# Editing a minibinder against GrpE

The target is the nucleotide exchange factor GrpE from Streptomyces.

Target sequence: MSDPTARLVYEHARDLTARDAAHRALTERLLLRCADVLDSFDRLLADGAAYDAATYRRSVALIAGQLEAVLAEEGLERIGLPGERAEPATHHVTETRAAPPGTGAGEVLETVQRGYRYRGDVLRAARVVVAVDGETEQGTERE

Starting binder: NLEGLSPEEKEKVLMREYGQAVANLADEFKDERQAVVNTEKDFRKGLRKIKRLFEKFVRKLAAL

This is the structural model for those sequences.
């Protein structure tokens, strides 16, 4: 007797036996945590609660948050979230905009592509839109 | 292919692949978060679509 969730996890865990121990352990931990996320999908699909846009968006955010927490627990950290200070080593600025009220120059306004850091090492820089103190005409070419 | 890499290097390559897959999935979730949901059919369709995207991600994870 297998449900789709258990079968998916079980079959892939069995396929990992030919890989080295460190690789197998990491992947198995991640797959088992993904089973929890699949269970959340099943609970949301079974729930007879309100069917409106706000509930839908909250449900999607819940699932996304669970997934991100799984990877964060393994030491994979996101770079390029709104509100971060952009740094040359970790952020690639694709666009600048005038800072809205309540935001500082150098602050990330929008994530174009997330970056990732694993246990201190930058695996991929983020691509972001960054706030500036009003566009200046310092004669800088630009575009 | 991870052949010839130290265990630490293998783990780093794998986490980069996992991170990229998560980023791609998050982009697809963002599109679905903006879906218009007025009926139970719309709600279920949206969640099932996202579940299928996540299952695709899980299969990619298992193949790494």
């Amino acid at each position: 007797m297998s449900d789709p969730t258990a079968r998916l996890v079980y079959e892939h865990a069995r396929d990992l036996t030919a890989r080295d121990a460190a690789h197998r352990a990491l992947t198995e931990r991640l797959l088992l945590r993904c089973a929890d996320v699949l269970d959340s999908f099943d609970r949301l699909l079974a729930d007879g609660a309100a069917y409106d846009a706000a509930t839908y968006r909250r449900s999607v955010a819940l699932i996304a948050g669970q997934l991100e927490a799984v990877l964060a627990e393994e030491g994979l950290e996101r770079i390029g979230l709104p509100g971060e200070r952009a740094e040359p080593a970790t952020h690639h600025v694709t666009e600048t905009r005038a800072a809205p009220p309540g935001t500082g120059a150098g602050e990330v306004l929008e994530t174009v592509q997330r970056g990732y850091r694993y246990r201190g090492d930058v695996l991929r820089a983020a691509r972001v839109v960054v706030a500036v103190d009003g566009e200046t005409e310092q004669g800088t070419e630009r575009e | 292919n991870l052949e010839g890499l130290s265990p630490e290097e293998k783990e780093k390559v794998l986490m980069r692949e996992y991170g990229q897959a998560v980023a791609n999935l998050a982009d697809e979730f963002k599109d679905e978060r903006q879906a218009v949901v007025n009926t139970e059919k719309d709600f279920r369709k949206g969640l099932r679509k996202i579940k299928r995207l996540f299952e695709k991600f899980v299969r990619k994870l298992a193949a790494l």

All structures and outcomes here are model predictions, so experiments might show different effects on binding.

## 1. What does A63→N do near the binder's tail?

The variant scores level with the starting design, which stays in place. A63, in the binder's second helix, only grazes target R19, and asparagine finds no steady partner. This position seems to contribute little.

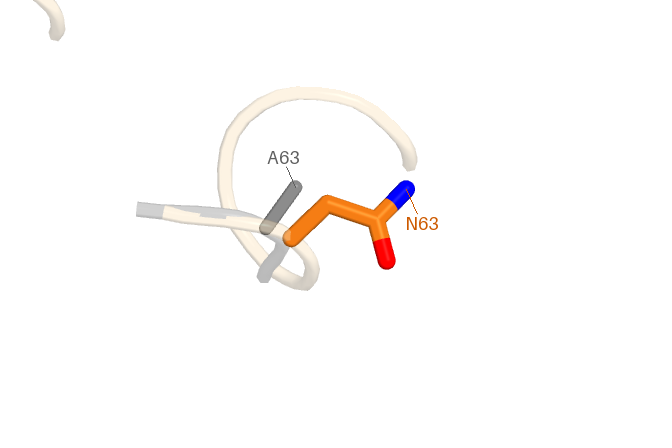
A63→N, with no target residue near enough to draw; close-ups show the old side chain gray, the new one orange and target residues blue. Each close-up shows one of several predicted models, with close polar atoms joined by dashes; the description keeps to bonds found in a majority of the models.

## 2. How does the second helix respond to I50→A + V58→S?

This variant scores below the starting design and is dropped. Binder I50 packs against target F41 and V60, whereas alanine reaches only F41. Binder V58 rests on target C34, which serine merely brushes. Both edits remove nonpolar bulk from a greasy surface, so either could be responsible.

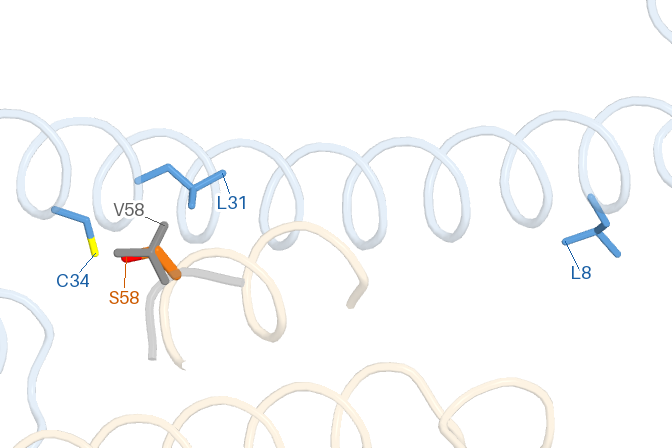
V58→S beside target L8, L31 and C34.

## 3. What happens with E32→K + F54→Y?

The pair scores far below the starting design, and the model cannot place it with confidence. In the first helix, binder E32 hydrogen-bonds to target Y56. In the second, F54 sits among target C34, V37, L38 and F41. Lysine may disrupt the bonding, or tyrosine may bury a hydroxyl without a partner.

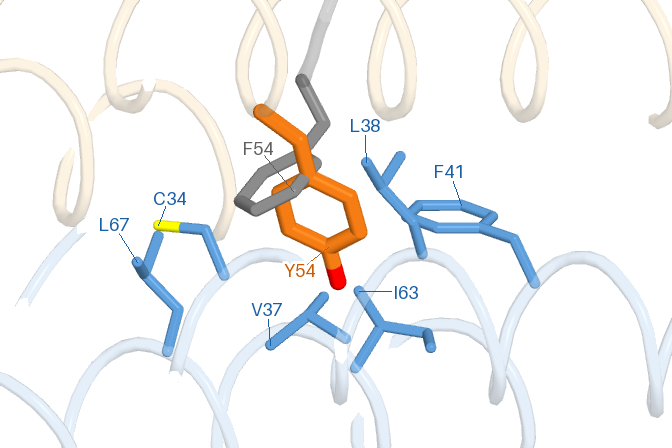
F54→Y laid onto the earlier pose, among target C34, V37, L38, F41, I63 and L67.

## 4. Does L14→A + L25→F matter in the first helix?

The variant scores about even with the starting design and is not kept. Alanine gives up most of binder L14's contact with target H23, while phenylalanine packs on target L67 as L25 did. The pose shifts, with gains and losses elsewhere that may cancel.

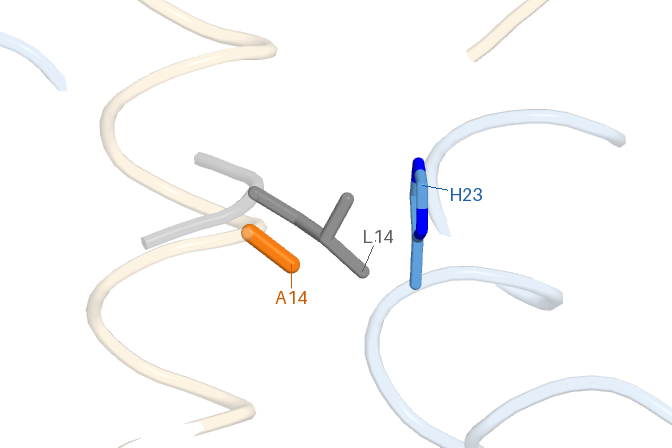
L14→A near target H23, with the old binder laid onto the new pose.

## 5. What does E40→L do to the loop between the helices?

It scores far below the starting design. Binder E40 lies against target Y51, and with leucine there is no reliable pose. Leucine might seem a natural partner for an aromatic ring, but this loop position may need a polar side chain. The contact alone does not explain the drop.

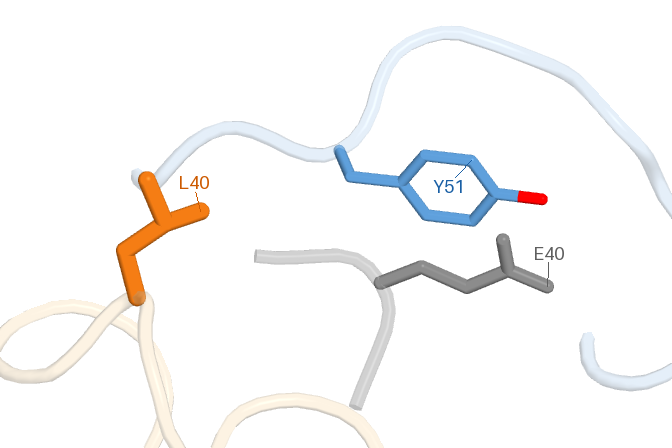
E40→L laid onto the earlier pose, beside target Y51.

## 6. How does L47→I + K51→E fare?

The variant scores far below the starting design, with no dependable placement. In the second helix, binder L47 packs on target L44, L45 and Y56, while K51 lies across target L38 and F41 and forms a salt bridge with D42. Glutamate would put like charges together, and isoleucine's branching could spoil the neighboring fit. Their effects cannot be separated.

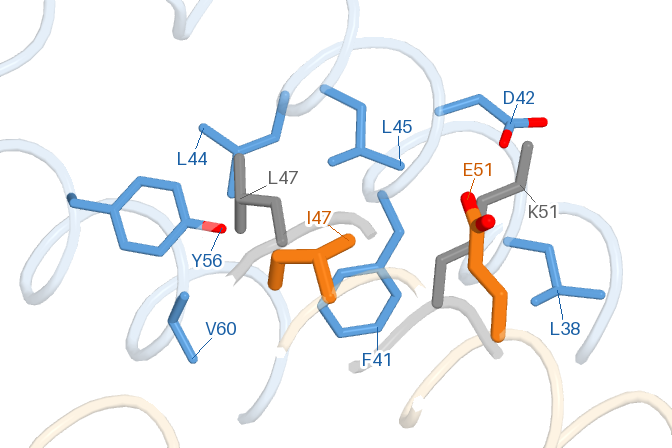
L47→I + K51→E with target L38, F41, D42, L44, L45, Y56 and V60.

## 7. What follows from F54→R + A62→P?

The pair scores far below the starting design and leaves the pose uncertain. Arginine brings a charge to the nonpolar target patch that binder F54 fills. Proline replaces binder A62, which touches target H12, and could distort the end of the second helix. Either is a plausible cause.

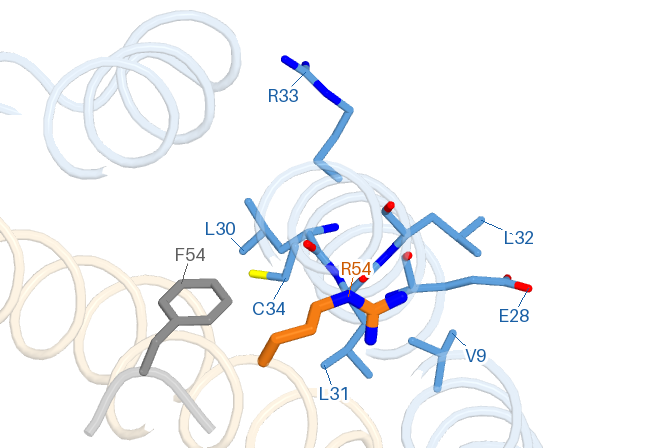
F54→R laid onto the earlier pose, with target V9, E28 and L30 through C34.

## 8. What do two glutamates, A35→E + R48→E, bring?

This variant scores above the starting design and becomes the best design so far. Position 35, in the first helix, loses its faint touch on target Y56. Position 48, in the second, packs on target L45 with either side chain. Nearby, binder V36 and V37 gain contacts with target Y56 and R57, respectively. The edited residues' own contacts do not explain the gain.

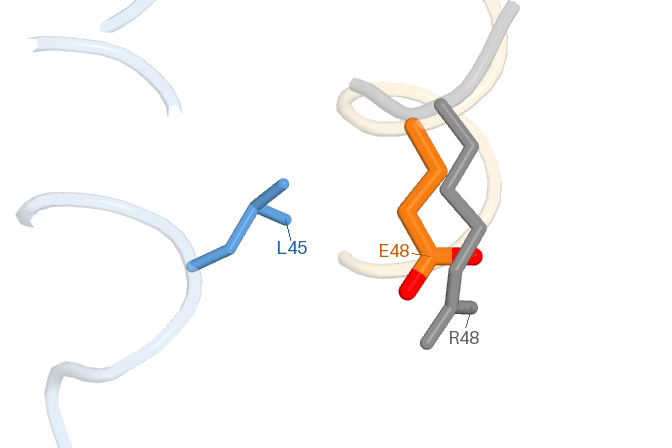
R48→E beside target L45.

## 9. Does L64→V matter at the binder's tip?

It scores below the best design so far and is dropped. Binder L64 just reaches target H23, and the shorter valine has no steady contact. Binder V37 also loses target R57. These small changes offer only a partial explanation.

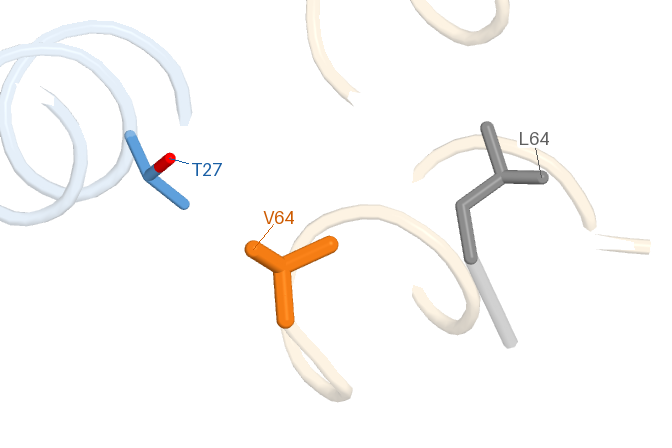
L64→V near target T27, with the old binder laid onto the new pose.

## 10. What does K41→P do in the connecting loop?

The variant scores far above the best design so far and takes its place. Binder K41 has no steady target contact, and proline only skims target Y56. The pose shifts, however: binder A23 now packs on target L76, D27 hydrogen-bonds to target Y116, and R16 bonds to the backbone of target V122, while some other contacts disappear. Proline restricts backbone motion, so it may help by setting how the helices meet the target.

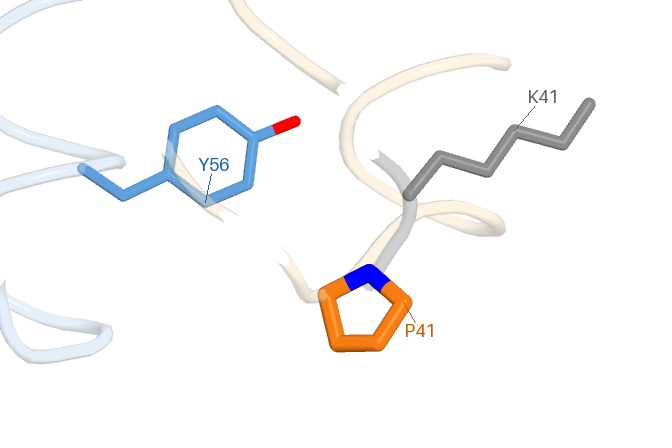
K41→P near target Y56, with the old binder laid onto the new pose.

## 11. How does V58→L affect the second helix?

It scores level with the best design so far and is not adopted. Leucine extends valine's contact with target C34 to L31 and L38. Meanwhile, binder F57 loses target L67 and binder A62 loses target L31, which may offset the added packing.

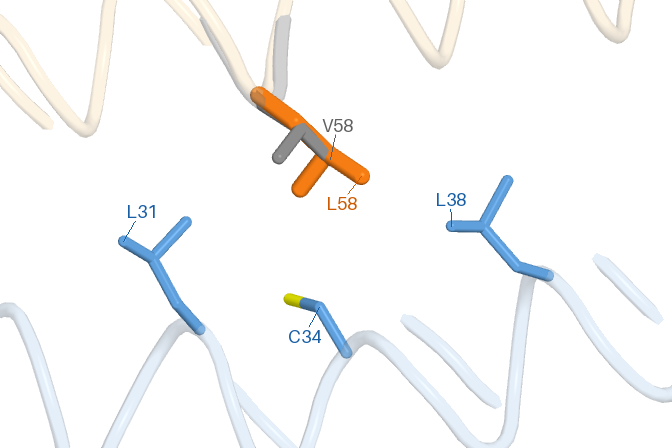
V58→L with target L31, C34 and L38.

## 12. What comes of K12→D + L14→F + K51→H + A62→G?

Together they score about the same as the best design so far, which stands. Binder position 12 has no steady contact either way. Phenylalanine packs more fully on target H23, while glycine loosens the contact with target L31. Histidine keeps target F41 and adds L45, but gives up L38 and the salt bridge to D42. That bridge thus appears dispensable, at least in this combination.

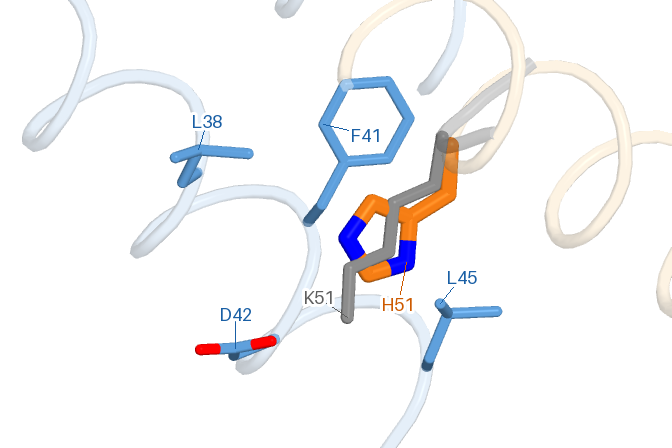
K51→H with target L38, F41, D42 and L45.

## 13. What if the proline moves, through P41→K + F43→P?

The variant scores on a par with the best design so far and is set aside. Lysine again has no steady contact, while proline, at the start of the second helix, packs on target Y51 and Y56 as F43 did. Since undoing K41→P brings no net loss here, a proline at either position may shape the turn.

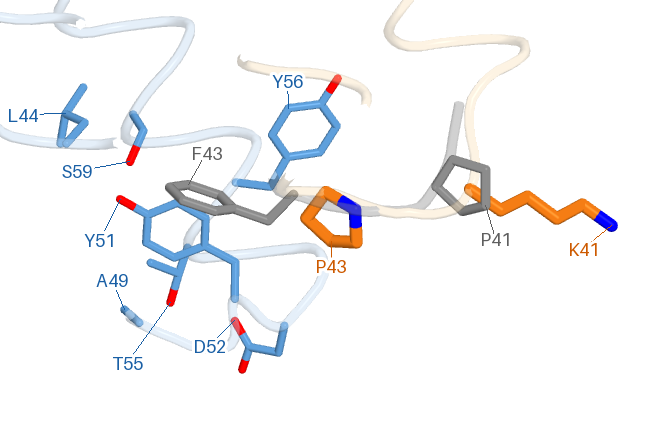
P41→K + F43→P near target L44, A49, Y51, D52, T55, Y56 and S59.

## 14. How does K30→L + F43→P + R44→V + V58→L perform?

It scores above the best design so far, and all four edits carry forward alongside P41. In the first helix, L30 keeps lysine's contact with target R114 and adds A64, while removing a positive charge beside that arginine. Binder P43 retains target Y51 and Y56. Binder V44 trades arginine's contacts with target L45 for packing on G48 and A49, and L58 spans target L31, C34 and L38.

A closer nonpolar fit may explain the gain, but no single edit earns the credit. V58→L alone made no clear difference earlier.

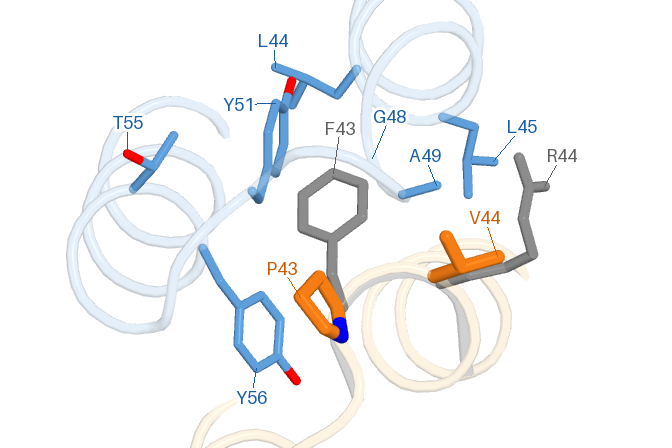
F43→P + R44→V with target L44, L45, G48, A49, Y51, T55 and Y56.

## 15. What does L47→R change in the second helix?

The variant scores below the best design so far and is dropped. Binder L47 nestles among target L44, L45, Y51 and Y56. Arginine adds a hydrogen bond to the backbone of L44 but loses L45 and Y51. The new bond probably cannot repay the lost packing and a charge in nonpolar surroundings.

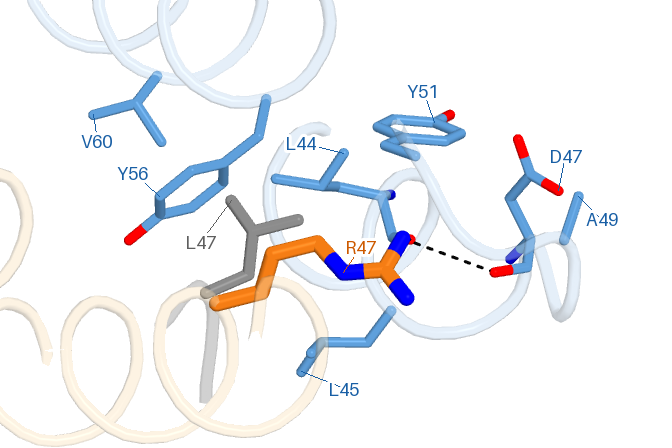
L47→R with target L44, L45, D47, A49, Y51, Y56 and V60.

## 16. How does the first helix respond to R16→Y?

It scores even with the best design so far, which stays. Tyrosine keeps the packing on target L123 but loses arginine's salt bridge to D121 and its hydrogen bond to the V122 backbone. Those polar links seem to add little, perhaps because water competes for them.

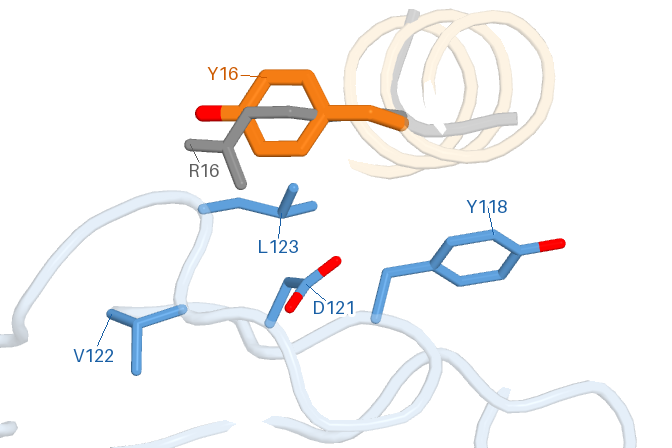
R16→Y with target Y118, D121, V122 and L123.

## 17. What is the effect of A23→E + F54→W?

The pair scores far below the best design so far. In the first helix, glutamate keeps alanine's contact with target Y116 but loses L76. Tryptophan retains all of binder F54's partners, adds target I63 and hydrogen-bonds to the C34 backbone. More contacts do not guarantee a better design: the larger ring may strain the fit, or the charge at 23 may be costly.

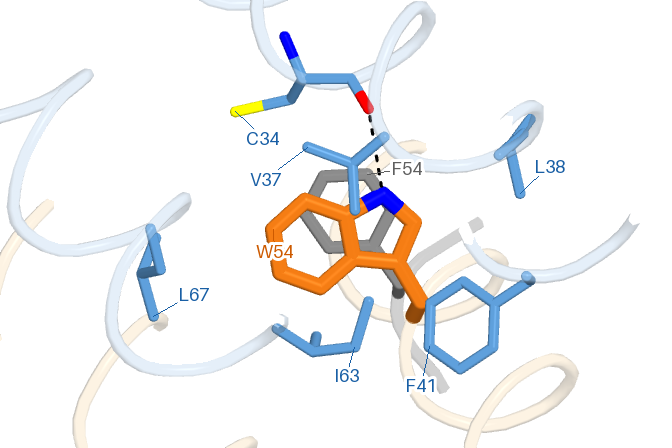
F54→W among target C34, V37, L38, F41, I63 and L67.

## 18. Does R33→Q make a difference?

The variant scores level with the best design so far and is not kept. Binder R33, in the first helix, packs on target V60 and lies near the like-charged target R114. Glutamine keeps the packing, removes that charge pairing and hydrogen-bonds to the V60 backbone. Any repulsion was apparently minor.

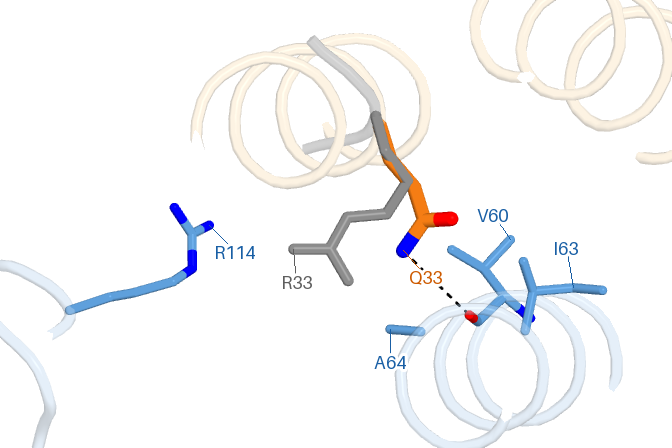
R33→Q with target V60, I63, A64 and R114.

## What this target wants from a binder

The best design overall is variant 14, which scores far above the start and has a confidently predicted interface. It carries K30→L + A35→E + K41→P + F43→P + R44→V + R48→E + V58→L.

Final binder: NLEGLSPEEKEKVLMREYGQAVANLADEFLDERQEVVNTEPDPVKGLEKIKRLFEKFLRKLAAL

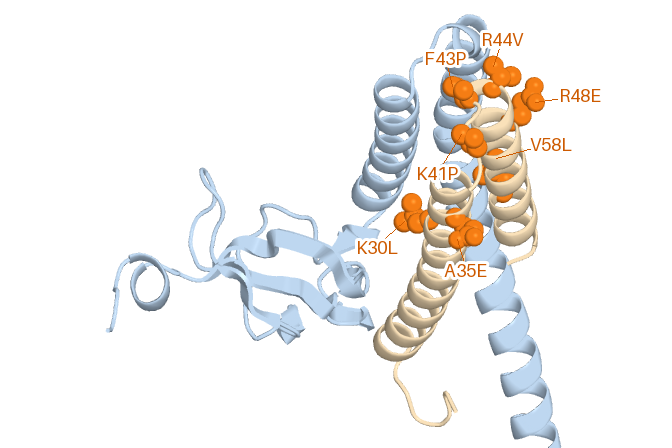
The final complex, with the target pale blue, the binder pale orange and side chains that differ from the start as orange spheres.

The predictions favor a nonpolar second helix against the target's helical surface. Binder L47 covers target L44, L45, Y51 and Y56, I50 meets F41 and V60, and F54 sits among C34, V37, L38, F41 and L67. Valine or leucine suits position 58, over target C34. Every replacement of F54 scores far lower, though always alongside another edit.

In the first helix, the modelled interface uses small A23 against target L76 and Y116, and L30 against A64 and R114. Binder Y18 hydrogen-bonds to target T27, and acidic D27 and D31 pair with target R114, though these three binder positions go untested. Positions 16, 33 and 63 tolerate the replacements tried.

At the turn, the predictions favor proline, with K41→P the clearest single gain, and glutamate over leucine at 40. They disfavor arginine at 47 and valine at 64. Less certainly, since the edits come in pairs, they argue against shrinking 50 and 58, placing an acid at 23 or 51, and making 54 polar or bulkier.